User: What is the target, and where does the antibody sit on it?

Advisor: The target is acyl carrier protein from Bacillota, which carries growing acyl chains during fatty acid synthesis. The site is a mostly helical surface where exposed hydrophobic side chains are bordered by acidic ones. All structures and binding changes here are computed predictions, with no measurement to confirm them.

User: The target sequence is: MVFEKIKGIVEEQLDIDEEITKETSFEDMGVDSLDIFQLVVELEEAFEIEIDDSEAASMKTIGDAVEFVEKKIAK

The starting antibody Fv is: VH: EVQLVQSGAEVKKPGSSVKVSCKASGGSSSIIIDSWVRQAPGQGLEWMGGIDPELGTTNYAQKFQGRVTITADESTSTAYMELSSLRSEDTAVYYCARFELSFRRSGDEAPSWGQGTLVTVSS VL: NFMLTQPHSVSESPGKTVTISCTRSSGSFPSRLVYWYQQRPGSAPTTVIYRGSDRPSGVPDRFSGSIDSSSNSASLTISGLKTEDEADYYCQSLEVRNILLVFGGGTKLTVL

Predicted starting complex, target first:
């Protein structure tokens, strides 16, 4: 559920046509800091959470993003 | 607070170019976007393009693609907008605006605007 | 591609409340990247709302901003109108990924 929603956001916001899995790395997708920032803004809006600087910096893969979101919405 | 100071007014002939500077003082080292916006007499705000001065990444409004070049000198905190092949309809006030963002939303700053630079293109 | 639509003009009496709308044609508003600017004649724009609803230091609390996702619109509300509030008002959305700014057409507020 969270993975599919995050996958959809990534595909739309970053124009990714390739298959996305939890192991997919942001670095391997060629995204830059502006792309990551925009993604963080969309995740915060979609899930009504706040992601801080250290959390954003540690998100290396889609799976990392899924874990952060799941942790934030579980409280 | 970030303060933006632009270069002075210019009078240009059709067919020439103009380069406007925008110097920032203060500010943070977060995500920075410097943007250029113009306003013709009696008209609204028209976005021209912008730059991330750290990455050098640019984007231009389609209307200005091919005529506008936006650059930045990170060492002097100065952004530049150059508009070529000037026409009388390019007569406007040109503004720079700076967005300073951090990942944590509480660290965002309100955008800052320069004082504006009047560019007059006389026939 | 999307557009931001504002009413061309609004007017209201001193002491009253006015709301200026800003409707986005497609896609949702990420509220954090929605801004409102005030521009008095002959002056540069100044920010009166950022992050959709926050006021910069020095902006009176009678200025407020909101996002309504059901109508896909942002609103600037000015209560207790003063003659000094007579100005042009612009909404703007920022897309950080593309370094893209989209401005509304502007609304002239007349305080009668």
């Amino acid at each position: 559920m969270v993975f599919e929603k995050i996958k959809g956001i990534v595909e739309e916001q970053l124009d990714i046509d390739e298959e996305i899995t939890k192991e997919t790395s942001f670095e391997d997708m060629g995204v830059d800091s502006l792309d990551i920032f925009q993604l963080v803004v969309e995740l915060e809006e979609a899930f009504e959470i706040e992601i801080d600087d250290s959390e954003a910096a540690s998100m290396k893969t889609i799976g990392d993003a899924v874990e952060f979101v799941e942790k934030k919405i579980a409280k | 607070e970030v303060q933006l100071v632009q270069s002075g007014a210019e009078v240009k002939k059709p067919g020439s170019s103009v380069k406007v500077s925008c110097k920032a003082s203060g500010g943070s080292s977060s995500i920075i976007i410097d943007s250029w916006v113009r306003q013709a007499p009696g008209q609204g705000l028209e976005w021209m393009g912008g730059i991330d001065p750290e990455l050098g990444t640019t984007n231009y409004a389609q209307k200005f693609q091919g005529r506008v070049t936006i650059t930045a000198d990170e060492s002097t905190s100065t952004a530049y907008m150059e508009l070529s092949s000037l026409r009388s309809e390019d007569t406007a006030v040109y503004y720079c605006a700076r967005f300073e963002l951090s990942f944590r939303r509480s660290g965002d700053e309100a955008p800052s605007w320069g004082q504006g630079t009047l560019v007059t293109v006389s026939s | 591609n999307f557009m931001l639509t504002q009413p061309h003009s609004v007017s209201e009496s001193p002491g009253k409340t006015v709301t200026i709308s800003c409707t986005r044609s497609s896609g949702s508003f990420p509220s954090r990247l929605v801004y409102w600017y005030q521009q008095r004649p002959g002056s540069a724009p100044t920010t009166v709302i950022y992050r959709g609803s926050d006021r910069p230091s020095g902006v009176p609390d009678r200025f407020s901003g909101s996002i309504d996702s059901s109508s896909n619109s942002a609103s600037l509300t000015i209560s207790g109108l003063k003659t000094e509030d007579e100005a042009d008002y612009y909404c703007q959305s920022l897309e950080v990924r593309n370094i893209l700014l989209v401005f509304g057409g502007g609304t002239k507020l007349t305080v009668l």

How do they meet?

Advisor: HC and LC mark the antibody's heavy and light chains, each numbered sequentially; residues without a chain label are the target's. In the model, loops from both chains surround Leu34 and Phe37. HC Phe103 reaches toward Val40 and Ala56, while LC Arg97 forms salt bridges with Asp15 and Asp35. Each step is compared with the reference, meaning the best design so far.

User: Is LC p.Arg32Asp enhancing, neutral or detrimental for affinity?

Advisor: Strongly detrimental, by prediction. LC Arg32 lies against Phe37 and Val41 and forms a salt bridge with Glu44. The variant cannot be placed reliably, but a short, negative aspartate probably gives up that packing and repels the former partner.

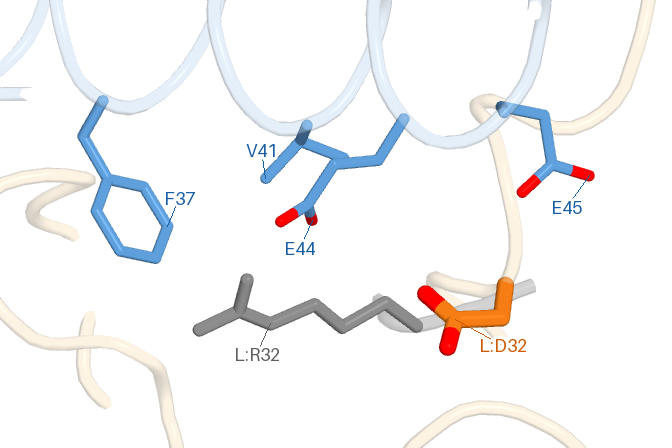
LC p.Arg32Asp is overlaid on the earlier pose, with the old side chain gray, the new one orange, and target Phe37, Val41, Glu44 and Glu45 blue. Only one of the repeated predictions is pictured each time, with dashes for its possible hydrogen bonds; some don't hold up in repeat predictions, and the text doesn't count them.

User: Does LC p.Val96Lys improve binding, or is it a liability?

Advisor: It is predicted to be a serious liability. LC Val96 touches Leu34 and Phe37 and makes a backbone hydrogen bond to Gln38. No dependable pose emerges with lysine, whose length and charge likely fit poorly against this hydrophobic patch.

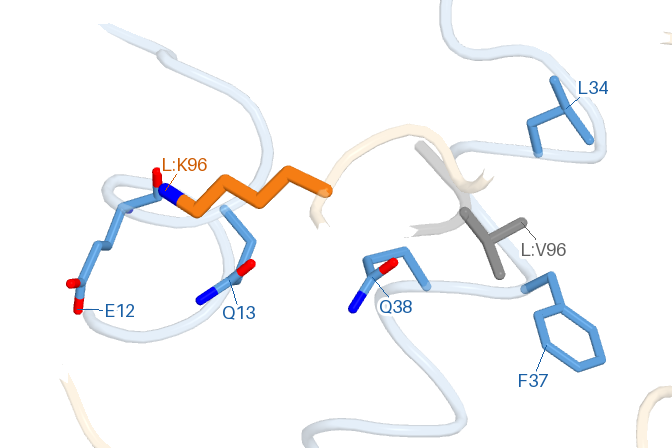
LC p.Val96Lys is overlaid on the earlier pose near Leu34, Phe37 and Gln38.

User: For binding, is HC p.Arg105Tyr an upgrade or a downgrade?

Advisor: A large predicted downgrade. HC Arg105 only grazes Glu44 and Glu50, and the tyrosine variant has no trustworthy pose. Losing a positive charge near those acids may matter, though such light contacts do not explain the size of the drop.

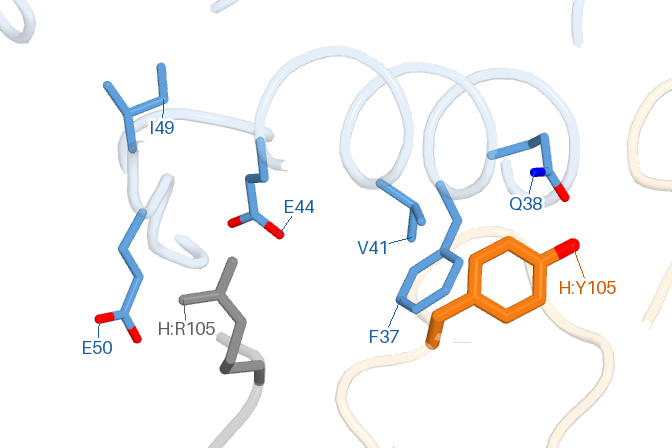
HC p.Arg105Tyr is overlaid on the earlier pose near Val41, Glu44 and Glu50.

User: Does HC p.Leu101Asp undermine what the reference does well?

Advisor: Yes, it severely undermines predicted binding. HC Leu101 rests against Phe37, and with aspartate the complex has no clear arrangement. Burying a carboxylate against an aromatic ring presumably costs hydration and offers little in return.

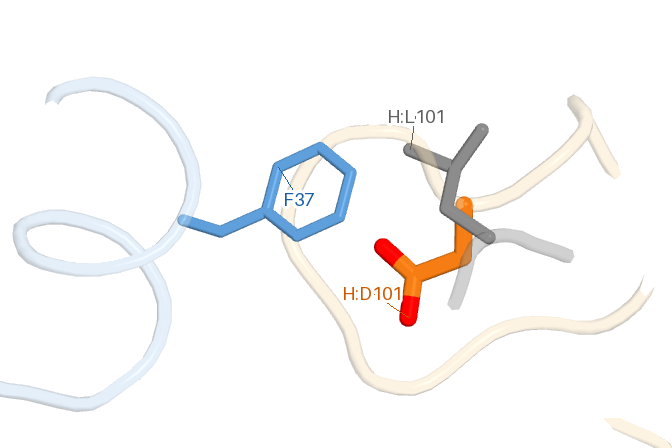
HC p.Leu101Asp is overlaid on the earlier pose beside Phe37.

User: After HC p.Phe103Asn with LC p.Leu33Gln, does the binder attach better?

Advisor: No, it is expected to attach less well. HC Phe103 contacts Ile36, Phe37, Val40, Asp53 and Ala56, while LC Leu33 covers Val41. The variant's placement is uncertain. Both substitutions put polar amides where hydrophobic groups sit, a plausible cost that cannot be divided between them.

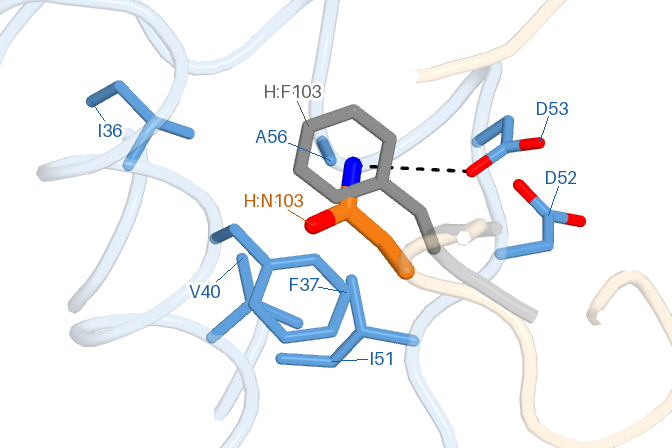
HC p.Phe103Asn is shown with Ile36, Phe37, Val40, Asp53 and Ala56.

User: How would you classify the effect of HC p.Arg104Asp on affinity?

Advisor: Enhancing, in the prediction, and this variant becomes the reference. The arginine's salt bridge with Glu50 goes, but the backbone hydrogen bond to Asp53 stays, and HC Arg105 now settles against Glu50. HC Asp52 loses contact with Leu34, as does HC Leu55 with Asp32. A gain from adding an acid near an acidic surface is surprising; perhaps removing one arginine lets its neighbor sit better.

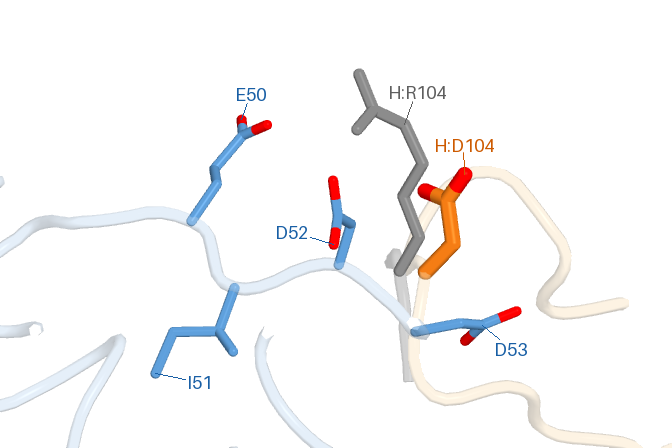
HC p.Arg104Asp is shown with Glu50, Ile51, Asp52 and Asp53.

User: Does HC p.Arg105Lys with LC p.Ser28Arg improve binding, or is the pair a liability?

Advisor: It is a predicted liability. HC Lys105 does not hold the arginine's contact with Glu50. LC Arg28 trades the serine's hydrogen bond to Glu42 for glancing contacts, and LC Pro30 comes away from Val41 and Glu45, although HC Asp52 regains Leu34. Neither substitution is isolated, but positive charge alone seems insufficient.

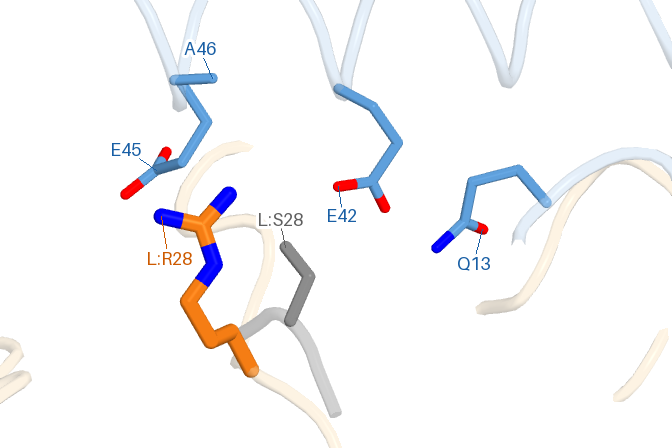
LC p.Ser28Arg is shown with Gln13, Glu42, Glu45 and Ala46.

User: Is LC p.Ser31Lys with LC p.Arg32Leu an upgrade or a downgrade?

Advisor: A downgrade in computed binding. LC Lys31 keeps the backbone hydrogen bond to Glu45 but loses the serine's side-chain bond. LC Leu32 touches Val41, Glu44 and Glu45, yet lacks the arginine's salt bridge and Phe37 contact. Other contacts shift in both directions, and the new packing apparently fails to repay the lost polar interactions.

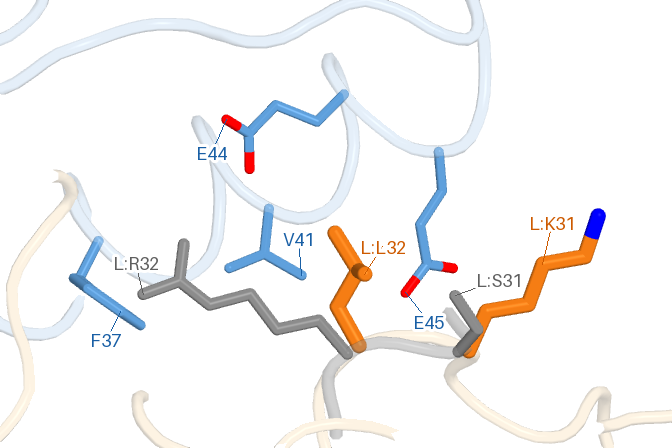
LC p.Ser31Lys and LC p.Arg32Leu are shown with Phe37, Val41, Glu44 and Glu45.

User: Does HC p.Ile31Tyr with LC p.Ser31Arg undermine the reference?

Advisor: Yes, predicted binding falls sharply. In the reference, HC Ile31 leans on Phe37 and LC Ser31 hydrogen bonds to Glu45. Both replacements are much larger and may crowd the interface, but without a reliable pose or separate variants, the cause stays open.

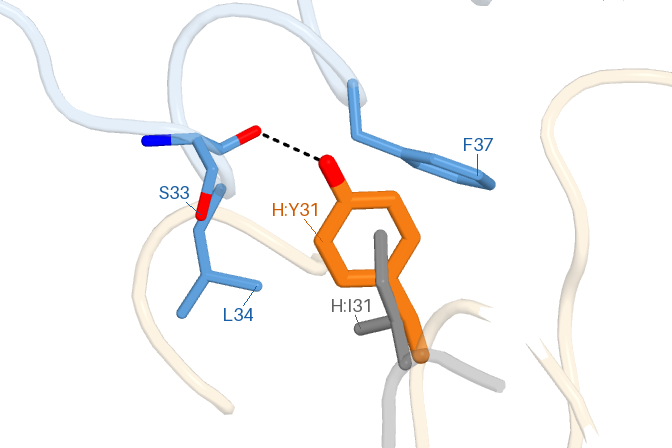
HC p.Ile31Tyr is shown with Ser33, Leu34 and Phe37.

User: Does the binder attach better after LC p.Pro30Phe?

Advisor: No, it is modelled as attaching far less well. LC Pro30 sits on Val41 and Glu45, whereas phenylalanine meets Phe37, Val40 and Val41 in a shifted pose. HC Ile31 and HC Leu101 lose Phe37, and HC Leu55 loses Leu34. The ring seems to win its contacts at the heavy chain's expense, despite new HC contacts with Asp32 and Ser33.

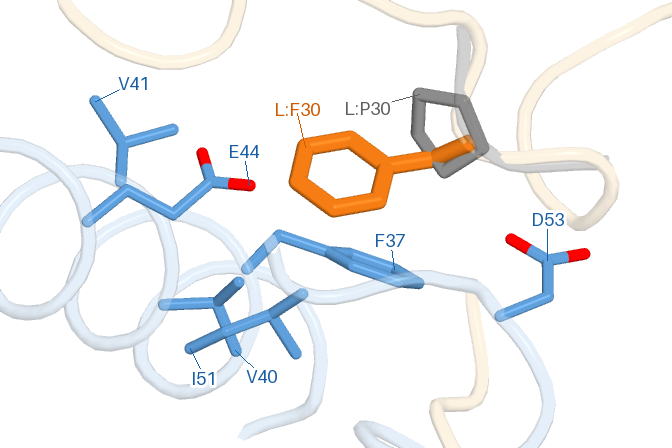
LC p.Pro30Phe is shown near Phe37, Val40 and Val41, with the old binder overlaid on the new pose.

User: Is LC p.Glu95Gln enhancing, neutral or detrimental?

Advisor: Enhancing for predicted affinity, so it joins HC Asp104 in the reference. Both side chains merely brush Gln38, while HC Asp52 regains Leu34 and HC Asp104 picks up target Asp52. Glutamine keeps roughly the same shape without the charge, so reduced repulsion from this acidic target is a reasonable inference.

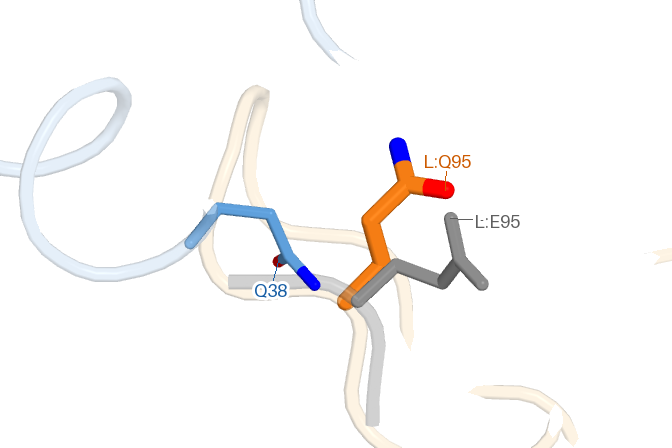
LC p.Glu95Gln is shown beside Gln38.

User: Does HC p.Phe103Leu help binding, or is it a liability?

Advisor: The prediction makes it a liability. Leucine retains Phe37, Val40 and Asp53 but loses Ile36, Ala56 and the backbone hydrogen bond to Asp53. Hydrophobicity alone appears insufficient here: the broad ring spans a surface that leucine only partly covers.

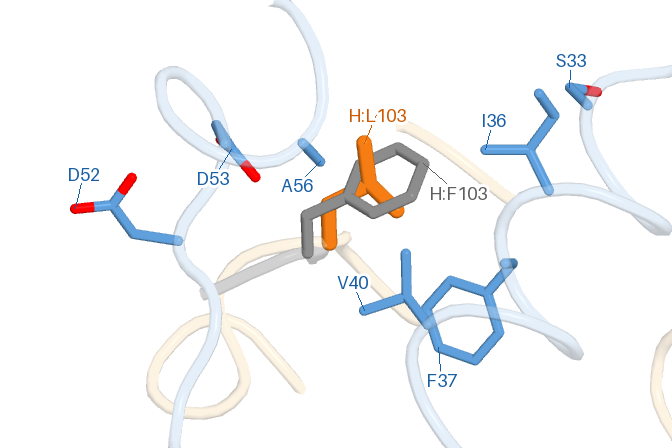
HC p.Phe103Leu is shown with Ile36, Phe37, Val40, Asp53 and Ala56.

User: Is the HC p.Arg105Pro variant an upgrade or a downgrade?

Advisor: A steep downgrade in predicted binding. The arginine's contact with Glu50 disappears, proline finds no lasting partner, and HC Asp104 loses target Asp52. Proline removes a positive charge and restricts the backbone, either of which could contribute.

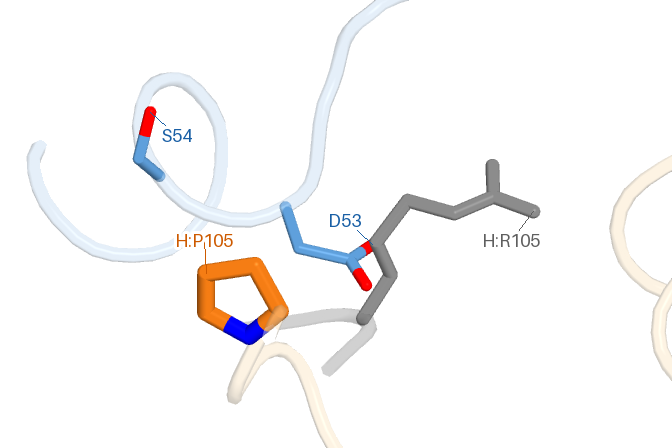
HC p.Arg105Pro is shown near Asp53 and Ser54, with the old binder overlaid on the new pose.

User: Does HC p.Asp104Ser with LC p.Pro30Leu undermine what the reference does well?

Advisor: No, the pair is predicted to build on it, and both are carried forward. HC Ser104 keeps the contact with target Asp52 and the backbone bond to Asp53. LC Leu30 keeps Val41 and Glu45 and adds Glu42, although LC Ser28 loses its hydrogen bond there. HC Ile31 gains Ser33, and HC Leu55 regains Asp32. Serine may ease repulsion while leucine extends the packing without phenylalanine's bulk, but neither can be credited alone.

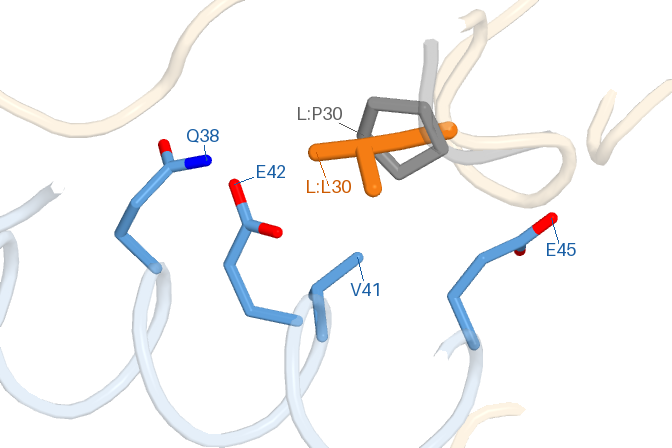
LC p.Pro30Leu is shown with Gln38, Val41, Glu42 and Glu45.

User: After HC p.Arg105Leu, does the binder attach better than before?

Advisor: No, it is predicted to attach less well. Leucine only skims Glu50, where arginine rests against it, and HC Ser104 loses target Asp52. A shorter, nonpolar side chain is probably a poor match for this acidic edge.

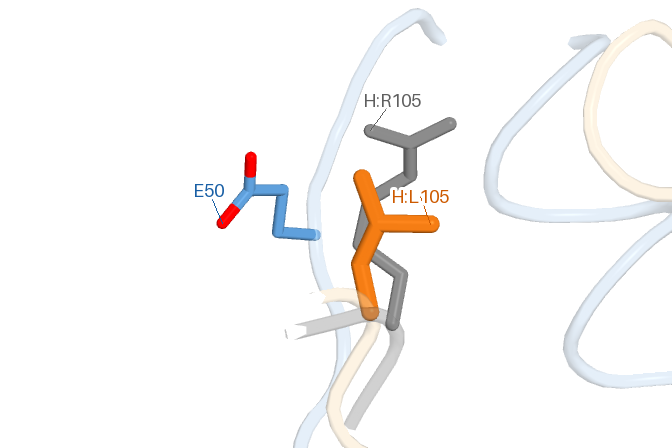
HC p.Arg105Leu is shown beside Glu50.

User: How would you classify HC p.Thr57Leu?

Advisor: Neutral for computed affinity, so the reference keeps threonine. HC Thr57 contacts Leu34, whereas leucine makes only faint contact with Asp32 and Leu34, and HC Ile31 loses Ser33. These particular contacts appear to contribute little.

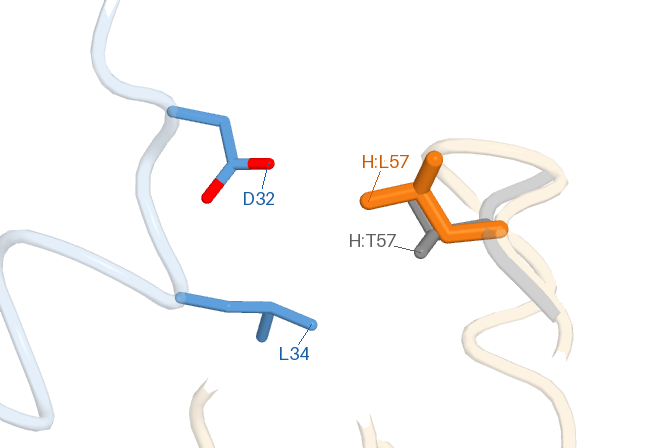
HC p.Thr57Leu is shown with Asp32 and Leu34.

User: On the current reference, is HC p.Arg105Pro an improvement or a liability?

Advisor: A predicted liability again, though a less severe one. Proline now touches Glu44 in place of the arginine's contact with Glu50. That exchange apparently cannot make up for losing a flexible, positive side chain.

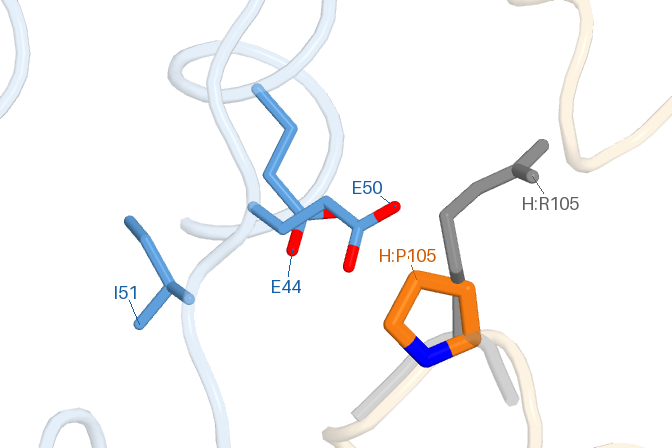
HC p.Arg105Pro is shown with Glu44, Glu50 and Ile51.

User: For binding, is HC p.Ile31Ser an upgrade or a downgrade?

Advisor: A downgrade, as modelled. HC Ile31 lies across Ser33, Leu34 and Phe37, while serine keeps no consistent contact with the target. It is probably too small and polar to cover this patch.

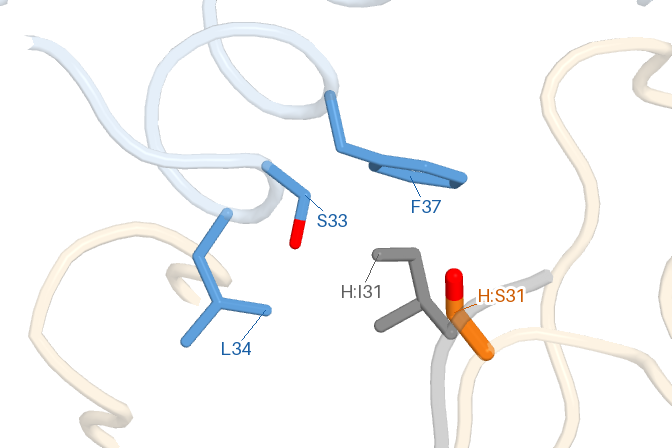
HC p.Ile31Ser is shown with Ser33, Leu34 and Phe37.

User: Which design comes out best overall?

Advisor: The one carrying HC p.Arg104Ser, LC p.Pro30Leu and LC p.Glu95Gln relative to the start. Its predicted binding is far better than the starting design's, and its interface is modelled with confidence.

Its sequence is: VH: EVQLVQSGAEVKKPGSSVKVSCKASGGSSSIIIDSWVRQAPGQGLEWMGGIDPELGTTNYAQKFQGRVTITADESTSTAYMELSSLRSEDTAVYYCARFELSFSRSGDEAPSWGQGTLVTVSS VL: NFMLTQPHSVSESPGKTVTISCTRSSGSFLSRLVYWYQQRPGSAPTTVIYRGSDRPSGVPDRFSGSIDSSSNSASLTISGLKTEDEADYYCQSLQVRNILLVFGGGTKLTVL

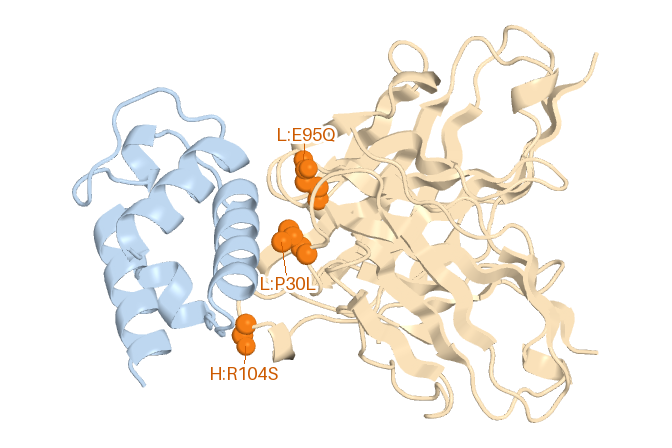
The whole final complex is shown with the target pale blue, the binder pale orange and the side chains that differ from the start as orange spheres.

User: What does this target want from a binder?

Advisor: The predictions favor well-fitted hydrophobic cover over Leu34, Phe37, Val40 and Val41. That means an aromatic ring at HC Phe103 and aliphatic side chains at HC Ile31, HC Leu101 and LC Val96. LC Leu30 and LC Leu33 fit the same picture, although their support comes from paired substitutions.

Around the acidic rim, they favor specifically placed partners: LC Arg32 for Glu44, HC Arg105 for Glu50 and probably the small hydroxyl of LC Ser31 for Glu45. LC Arg97 bridges Asp15 and Asp35 in the model, but no step tests it. Neutral glutamine is preferred to glutamate at LC position 95. HC position 104 bonds to Asp53 through the backbone and fares better with a small side chain than with arginine.

The predictions argue against putting charges into the hydrophobic center, shrinking the side chains that cover it, placing a bulky ring at LC position 30 or replacing HC Arg105. They also give no support to adding positive charge simply because the target is acidic, since a charge seems to help only where its side chain also fits.